Target, an addiction module antitoxin from the Bacteroidota/Chlorobiota group: MSYTVIIVKSAKKQIIKLPAFAIKEIFKKLIELETTPFPHGYKKLSGFENLYRVRVGQYRIIYYVDNNILIITVVKIGHRKDVYRL

Starting binder, a nanobody (VHH): QVQLQESGGGLVQPGGSLRLSCAASGFTLSDSVMSWVRQAPGEGREWVSTISIDSGGKYYADSVKGRFTIARDNVKNTLYLLMDSLKSDDTAVYYCARLSLDPTVRIYWGQGTQVTVSS

This is the structural model for those sequences.
Amino acid sequence: MSYTVIIVKSAKKQIIKLPAFAIKEIFKKLIELETTPFPHGYKKLSGFENLYRVRVGQYRIIYYVDNNILIITVVKIGHRKDVYRL
Amino acid sequence: QVQLQESGGGLVQPGGSLRLSCAASGFTLSDSVMSWVRQAPGEGREWVSTISIDSGGKYYADSVKGRFTIARDNVKNTLYLLMDSLKSDDTAVYYCARLSLDPTVRIYWGQGTQVTVSS
């Protein structure tokens, strides 16, 4: 069973500013999420329905999972010290 | 419309070489981050290699380092994976994948090409 990962405009802006090494690591994680939406080390964010976080080095990906339509929506990507500020 | 078409797979003996191609249409290949990903029967997808937008960043899984080379030809709009010193563990369907950054960020996949390394 496979999910489709989509990324909202604000998270896109965060990706394009990252160095190539970080974008590669994020690409690897997005590939994994399409088949394994809850990979090792994921965390459900309390207070939100179906909102999760995974780690990619010093970065975090915050994403929503819709199991009815098999879509994962990435809503934020940022450095661990900045990602929760918004 | 974005399309990715892999080719160049086949049956090869251990120690042999293959060149995989991924012909891209509907987008400019040099404007995207591109990856090769493989899947062996009954296993999950395994990341193989990634090439950055400017080709300055080429990255490889530890299992293929020193044996595989990712490259792109911007004139032909084609991505390559040059595979040397092939082993039975390299047997898989190989997919090229595009991380689109415009207009919507998502992953686009090709149909795959079979590589079989068998003695």

The site spans a helical face of the target, from K12 to T35, and a neighboring strand that includes I7. In the starting model, binder V33, S35, L99 and I107 gather around target F27, while CDR2 meets target A20, F21 and K24. CDR3 also reaches target I7 and K12, and framework residues R45, W47 and W109 extend the interface.

All structures and binding effects described here come from computation, and none has been measured. Numbering runs sequentially along each chain and follows no antibody scheme. Every change is made in the binder.

What happens when the first trial makes the CDR3 changes L101Q/I107V?

The pair is predicted to be severely damaging. Binder L101 originally rests against target I15 and hydrogen-bonds through its backbone to K12, while binder I107 contacts target F27, L30, I31 and E34. The variant cannot be placed reliably on the target. A polar glutamine and a shorter valine could each weaken hydrophobic contact, but their effects cannot be separated.

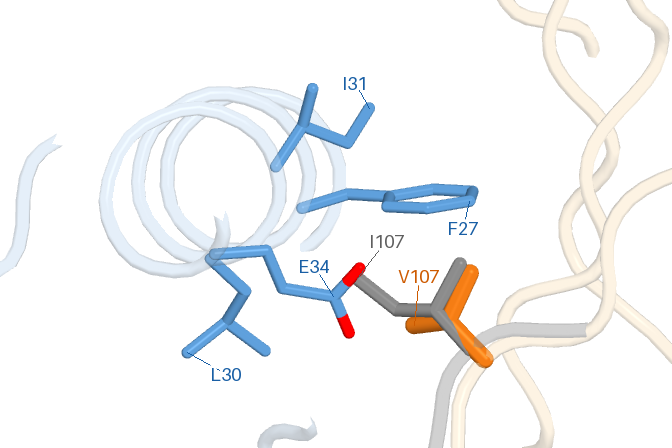
I107V is overlaid on the earlier pose, with the old side chain gray, the new one orange, and target F27, L30, I31 and E34 blue. The close-ups each come from a single predicted structure, whose polar contacts are dashed; the text counts only contacts that most of the models share.

How does the starting design respond to T50I in CDR2?

This single change is predicted to be strongly damaging. Binder T50 lies against target K24, and with isoleucine there the model finds no dependable binding arrangement. Isoleucine replaces a hydroxyl with a larger hydrocarbon group, so a small or polar side chain may suit the space beside this lysine.

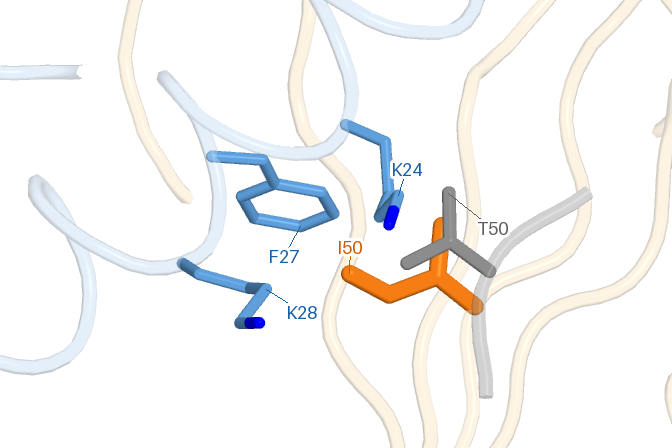
T50I is shown with target K24, F27 and K28.

What does S52A/L99W do to the starting design?

The predicted effect is very damaging. Binder S52 in CDR2 only grazes target A20, whereas L99 in CDR3 sits against target F27. The variant's placement is uncertain. Tryptophan might crowd the side chains around F27, although the loss of the serine hydroxyl could also matter.

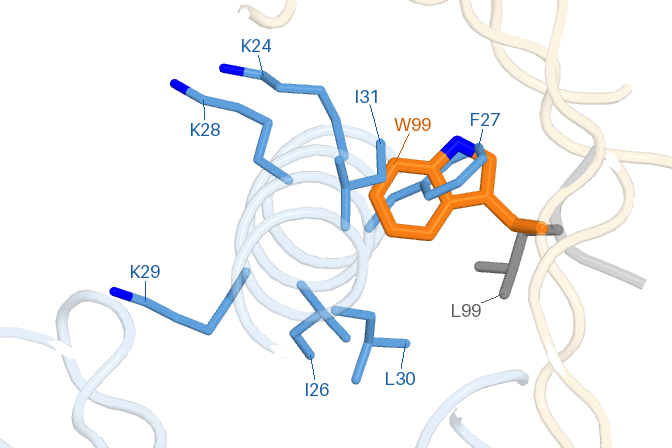
L99W is overlaid on the earlier pose, with target residues including K24, F27, L30 and I31.

How does P103K, in CDR3, compare with the starting design?

It is predicted to be advantageous, and it is carried forward in the best design so far. Proline and lysine both make only marginal contact with target K12. Next door, binder D102 exchanges its salt bridge with K12 for a hydrogen bond from its own backbone. Since proline restricts backbone geometry, removing it may let the loop settle more favorably.

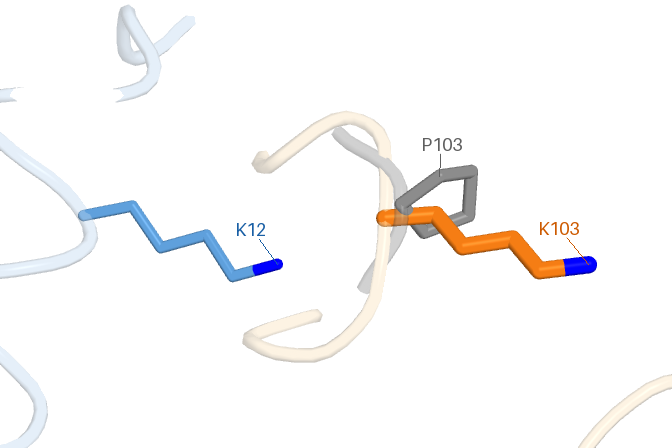
P103K is shown beside target K12.

With K103 in place, what follows from V105Q in CDR3?

The change is predicted to be severely damaging. Binder V105 forms a backbone-to-backbone hydrogen bond with target I7 and nestles against I7 and K12. No trustworthy complex emerges with glutamine, whose longer, polar side chain may fit poorly where the two backbones approach so closely.

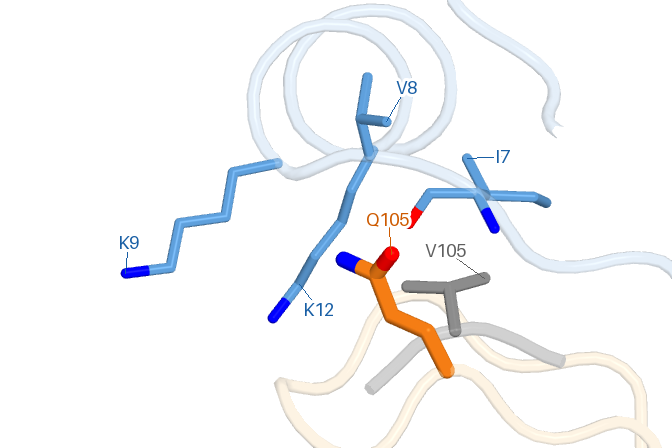
V105Q is overlaid on the earlier pose, beside target I7, V8, K9 and K12.

How does L99R/V105L fare against the best design so far?

Together, these changes are predicted to be highly damaging. They alter the residues facing target F27 and I7, respectively, and the new contacts cannot be assigned with confidence. Arginine would bring charge to a hydrophobic patch, and leucine would add bulk beside the strand. Either could be responsible.

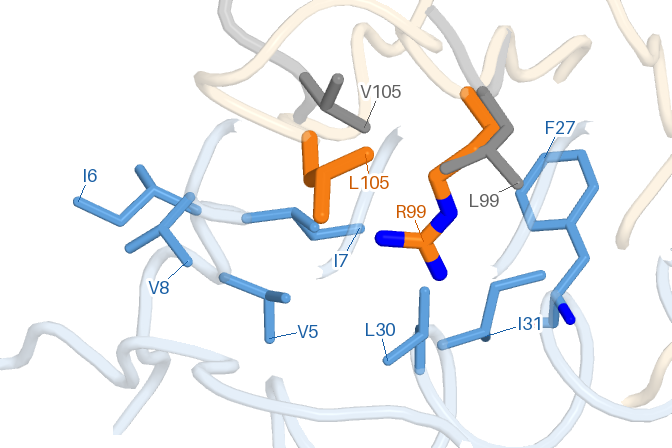
L99R/V105L is overlaid on the earlier pose, with target residues including I6, I7, F27 and I31.

What is the effect of S35T/D102W, in CDR1 and CDR3?

This trial is predicted to be strongly damaging. Beforehand, binder S35 touches target F27, and the backbone of binder D102 hydrogen-bonds to target K12. Afterward, the binding geometry is unresolved. An extra methyl might crowd F27, or a bulky ring in place of aspartate might disturb the loop.

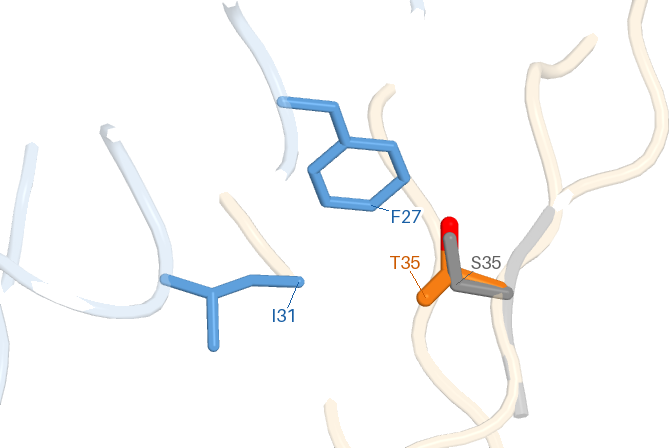
S35T is shown with target F27 and I31.

What comes of combining CDR2 and CDR3 changes in I53R/V105A?

The combination is predicted to be highly advantageous, and both changes join K103 in the best design so far. Binder I53 has no consistent target contact, while R53 just reaches target I16. Binder A105 keeps valine's backbone bond to target I7 and its contacts with I7 and K12, though binder L101 loses its backbone bond to K12.

These contacts do not explain so large a gain. Alanine may let the backbones pair with less crowding, but arginine's contribution cannot be separated out.

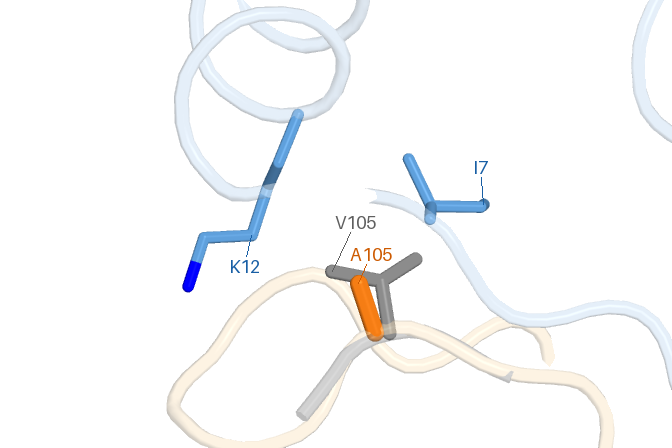
V105A is shown with target I7 and K12.

How does this updated design respond to Y59F/L101T?

A severely damaging effect is predicted. Binder Y59 in CDR2 lies across target A20, F21 and K24 and hydrogen-bonds to the F21 backbone, while binder L101 now covers target I15 and I16. The variant has no reliable placement. Phenylalanine lacks the hydrogen-bonding hydroxyl, and threonine offers less hydrophobic surface, so both changes are plausible causes.

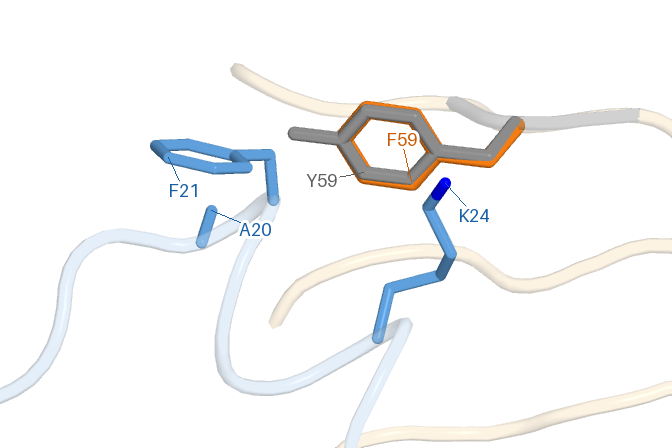
Y59F is overlaid on the earlier pose, beside target A20, F21 and K24.

What if K103P/A105V restores the original CDR3 while R53 stays?

The reversal is predicted to be very damaging. In the best design so far, the backbones of binder K103 and A105 hydrogen-bond to target K12 and I7, respectively. With proline and valine back, the model cannot settle on a complex. This suggests that R53 is insufficient alone and that at least one of the CDR3 changes matters.

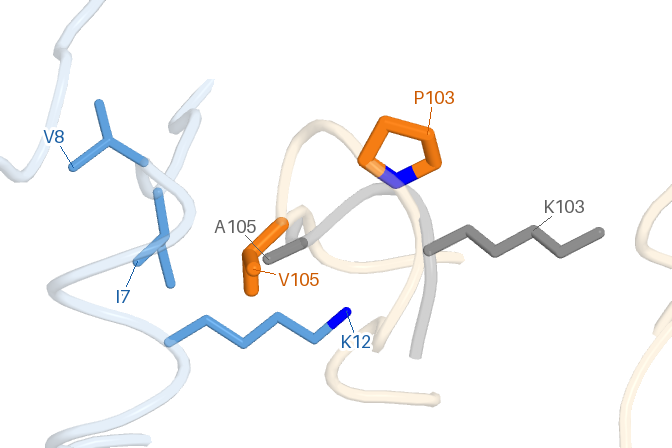
K103P/A105V is shown with target I7, V8 and K12.

How does R53F/I107V compare with the best design so far?

It is predicted to be strongly damaging. Binder F53 contacts target I23, replacing arginine's glancing contact with I16. Binder V107 retains target F27 but loses isoleucine's reach to L30, I31 and E34. Elsewhere, binder L101 regains its backbone bond to target K12, and binder R45 leaves target T35. The reduced coverage at position 107 is a plausible cause, though it is not tested alone.

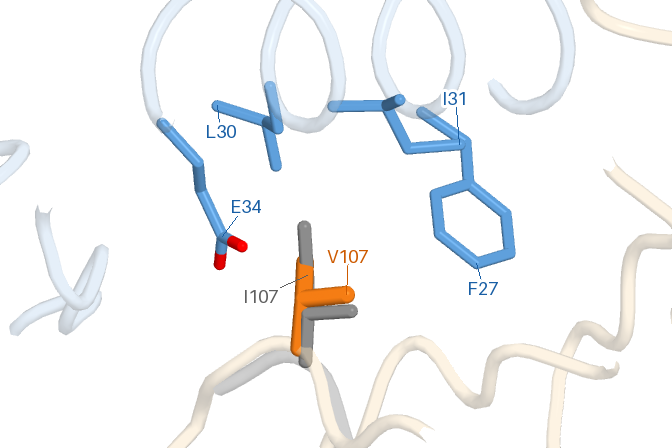
I107V is shown with target F27, L30, I31 and E34.

What does G57P/D102Q do in CDR2 and CDR3?

The pair is predicted to be advantageous, and both changes are carried forward. Binder G57 has no lasting target contact, whereas P57 rests against target A20. Binder Q102 only skims target K12, giving up the backbone bond made by D102, and binder R53 gains a hydrogen bond to the backbone of target I16. Proline may steady CDR2 while adding nonpolar contact, but glutamine could share the credit.

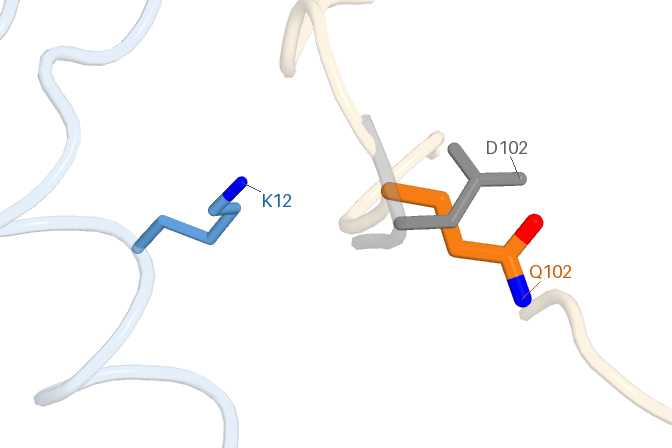
D102Q is shown beside target K12.

Starting from that design, what is the result of P57A/A105I?

The result is predicted to be severely damaging. Binder A57 keeps only a trace of proline's contact with target A20. Binder I105 preserves the backbone bond to target I7 and the contacts with I7 and K12, but binder L101 loses contact with K12. The larger side chain may displace part of CDR3, and alanine may loosen CDR2.

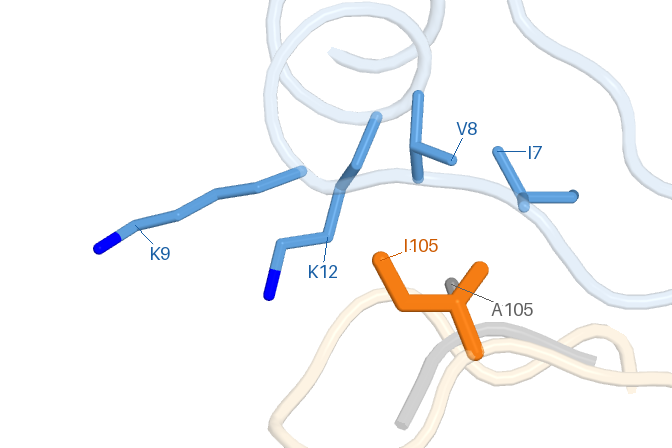
A105I is shown with target I7, V8, K9 and K12.

How does the best design so far take Y59R/L99G?

These changes are predicted to be highly damaging. Arginine replaces the binder tyrosine that spans target A20, F21 and K24, while glycine removes a side chain from beside target F27. No credible arrangement is found for the variant. Repulsion from K24, a gap beside F27 or a more flexible CDR3 could each contribute.

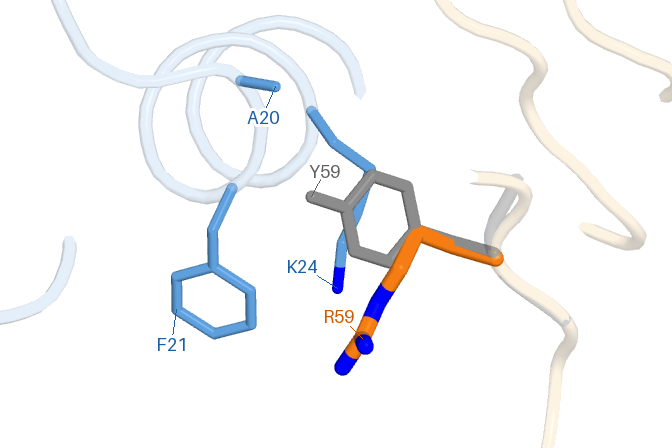
Y59R is overlaid on the earlier pose, beside target A20, F21 and K24.

What happens with L99F/R106L, both in CDR3?

The prediction is a very damaging effect. Binder L99 and R106 contact target F27 and I6, respectively, and the positions of their replacements are too uncertain to interpret. Pairing ring with ring and leucine with isoleucine looks chemically reasonable, but shape may matter more here than matching hydrophobic character.

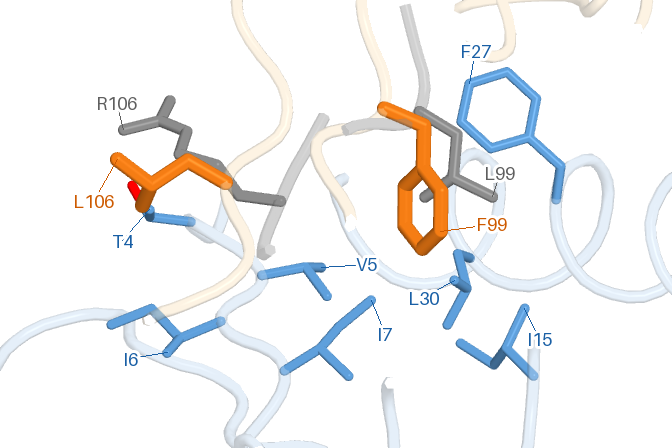
L99F/R106L is shown with target residues including I6, I7, I15 and F27.

What follows when R53I/K103P restores two starting residues?

This reversal is predicted to be damaging. Binder I53 loses arginine's hydrogen bond to the backbone of target I16 and finds no stable contact. Binder P103 merely brushes target K12, losing the backbone bond made by K103, although binder L101 regains one. The lost bonds may explain the decline, which agrees with the earlier benefit of P103K alone.

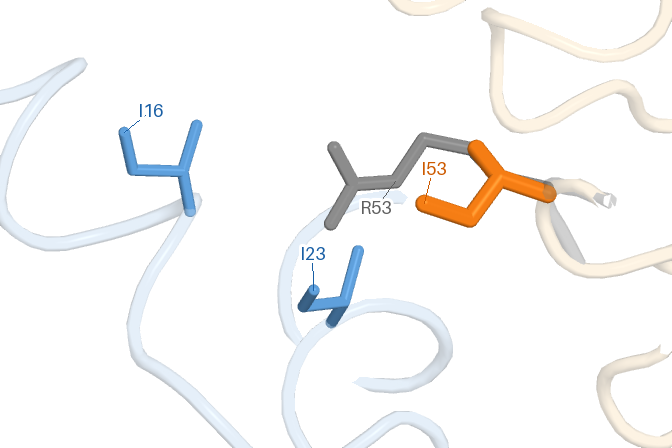
R53I is shown with target I16 and I23.

How does the CDR2 pair S52M/Y59Q fare?

It is predicted to be damaging, so neither change is kept. Binder M52 expands serine's faint contact with target A20 to cover A20, I23 and K24. Binder Q59 still touches target K24, but gives up tyrosine's contacts with F21 and hydrogen-bonds to the A20 backbone instead. Binder R45 also loses target T35, and binder R53 loses its bond to target I16. Methionine's added contact apparently does not offset these losses.

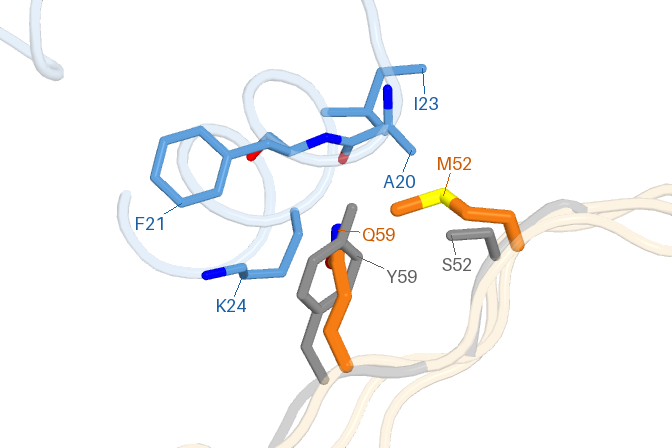
S52M/Y59Q is shown with target A20, F21, I23 and K24.

The best design overall carries I53R/G57P/D102Q/P103K/V105A: QVQLQESGGGLVQPGGSLRLSCAASGFTLSDSVMSWVRQAPGEGREWVSTISRDSGPKYYADSVKGRFTIARDNVKNTLYLLMDSLKSDDTAVYYCARLSLQKTARIYWGQGTQVTVSS

Together, these changes are predicted to be highly advantageous relative to the start, and the interface is modelled with confidence.

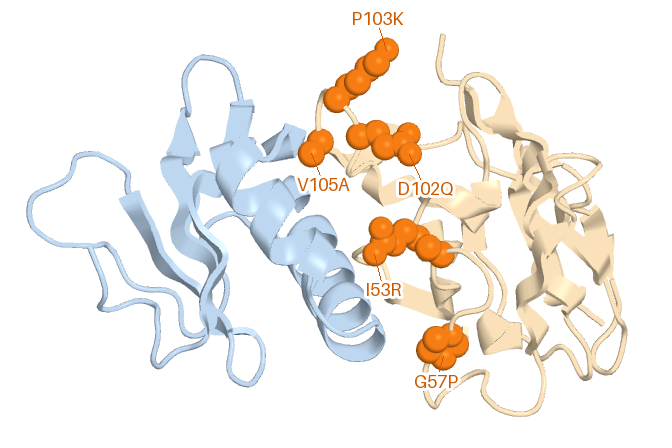
The final complex shows the target in pale blue and the binder in pale orange, with side chains that differ from the start as orange spheres.

The predictions favor a binder that covers the hydrophobic patch around target F27. Binder V33, S35, A97, L99 and I107 surround that ring with small or aliphatic side chains. I107 extends to target L30, I31 and E34, and binder W109 contacts I31 and hydrogen-bonds to E34. Leucine at 99 and isoleucine at 107 are the supported choices, although their replacements always come with a second change.

Along the target strand, the predictions favor a small residue at binder 105, with alanine's backbone bonded to target I7. Nearby, they favor hydrophobic L101 against target I15 and I16, and lysine over proline at binder 103. A salt bridge to target K12 appears dispensable.

Around target A20, F21 and K24, the favored binder keeps compact T50 and the ring and hydroxyl of Y59. It adds P57 against target A20 and R53 reaching the backbone of target I16, each supported only by paired changes.

The clearest changes to avoid are T50I and V105Q, each predicted to be strongly damaging alone. The paired trials also caution against adding bulk at binder 105, shortening I107, making L101 polar, or replacing L99 or Y59.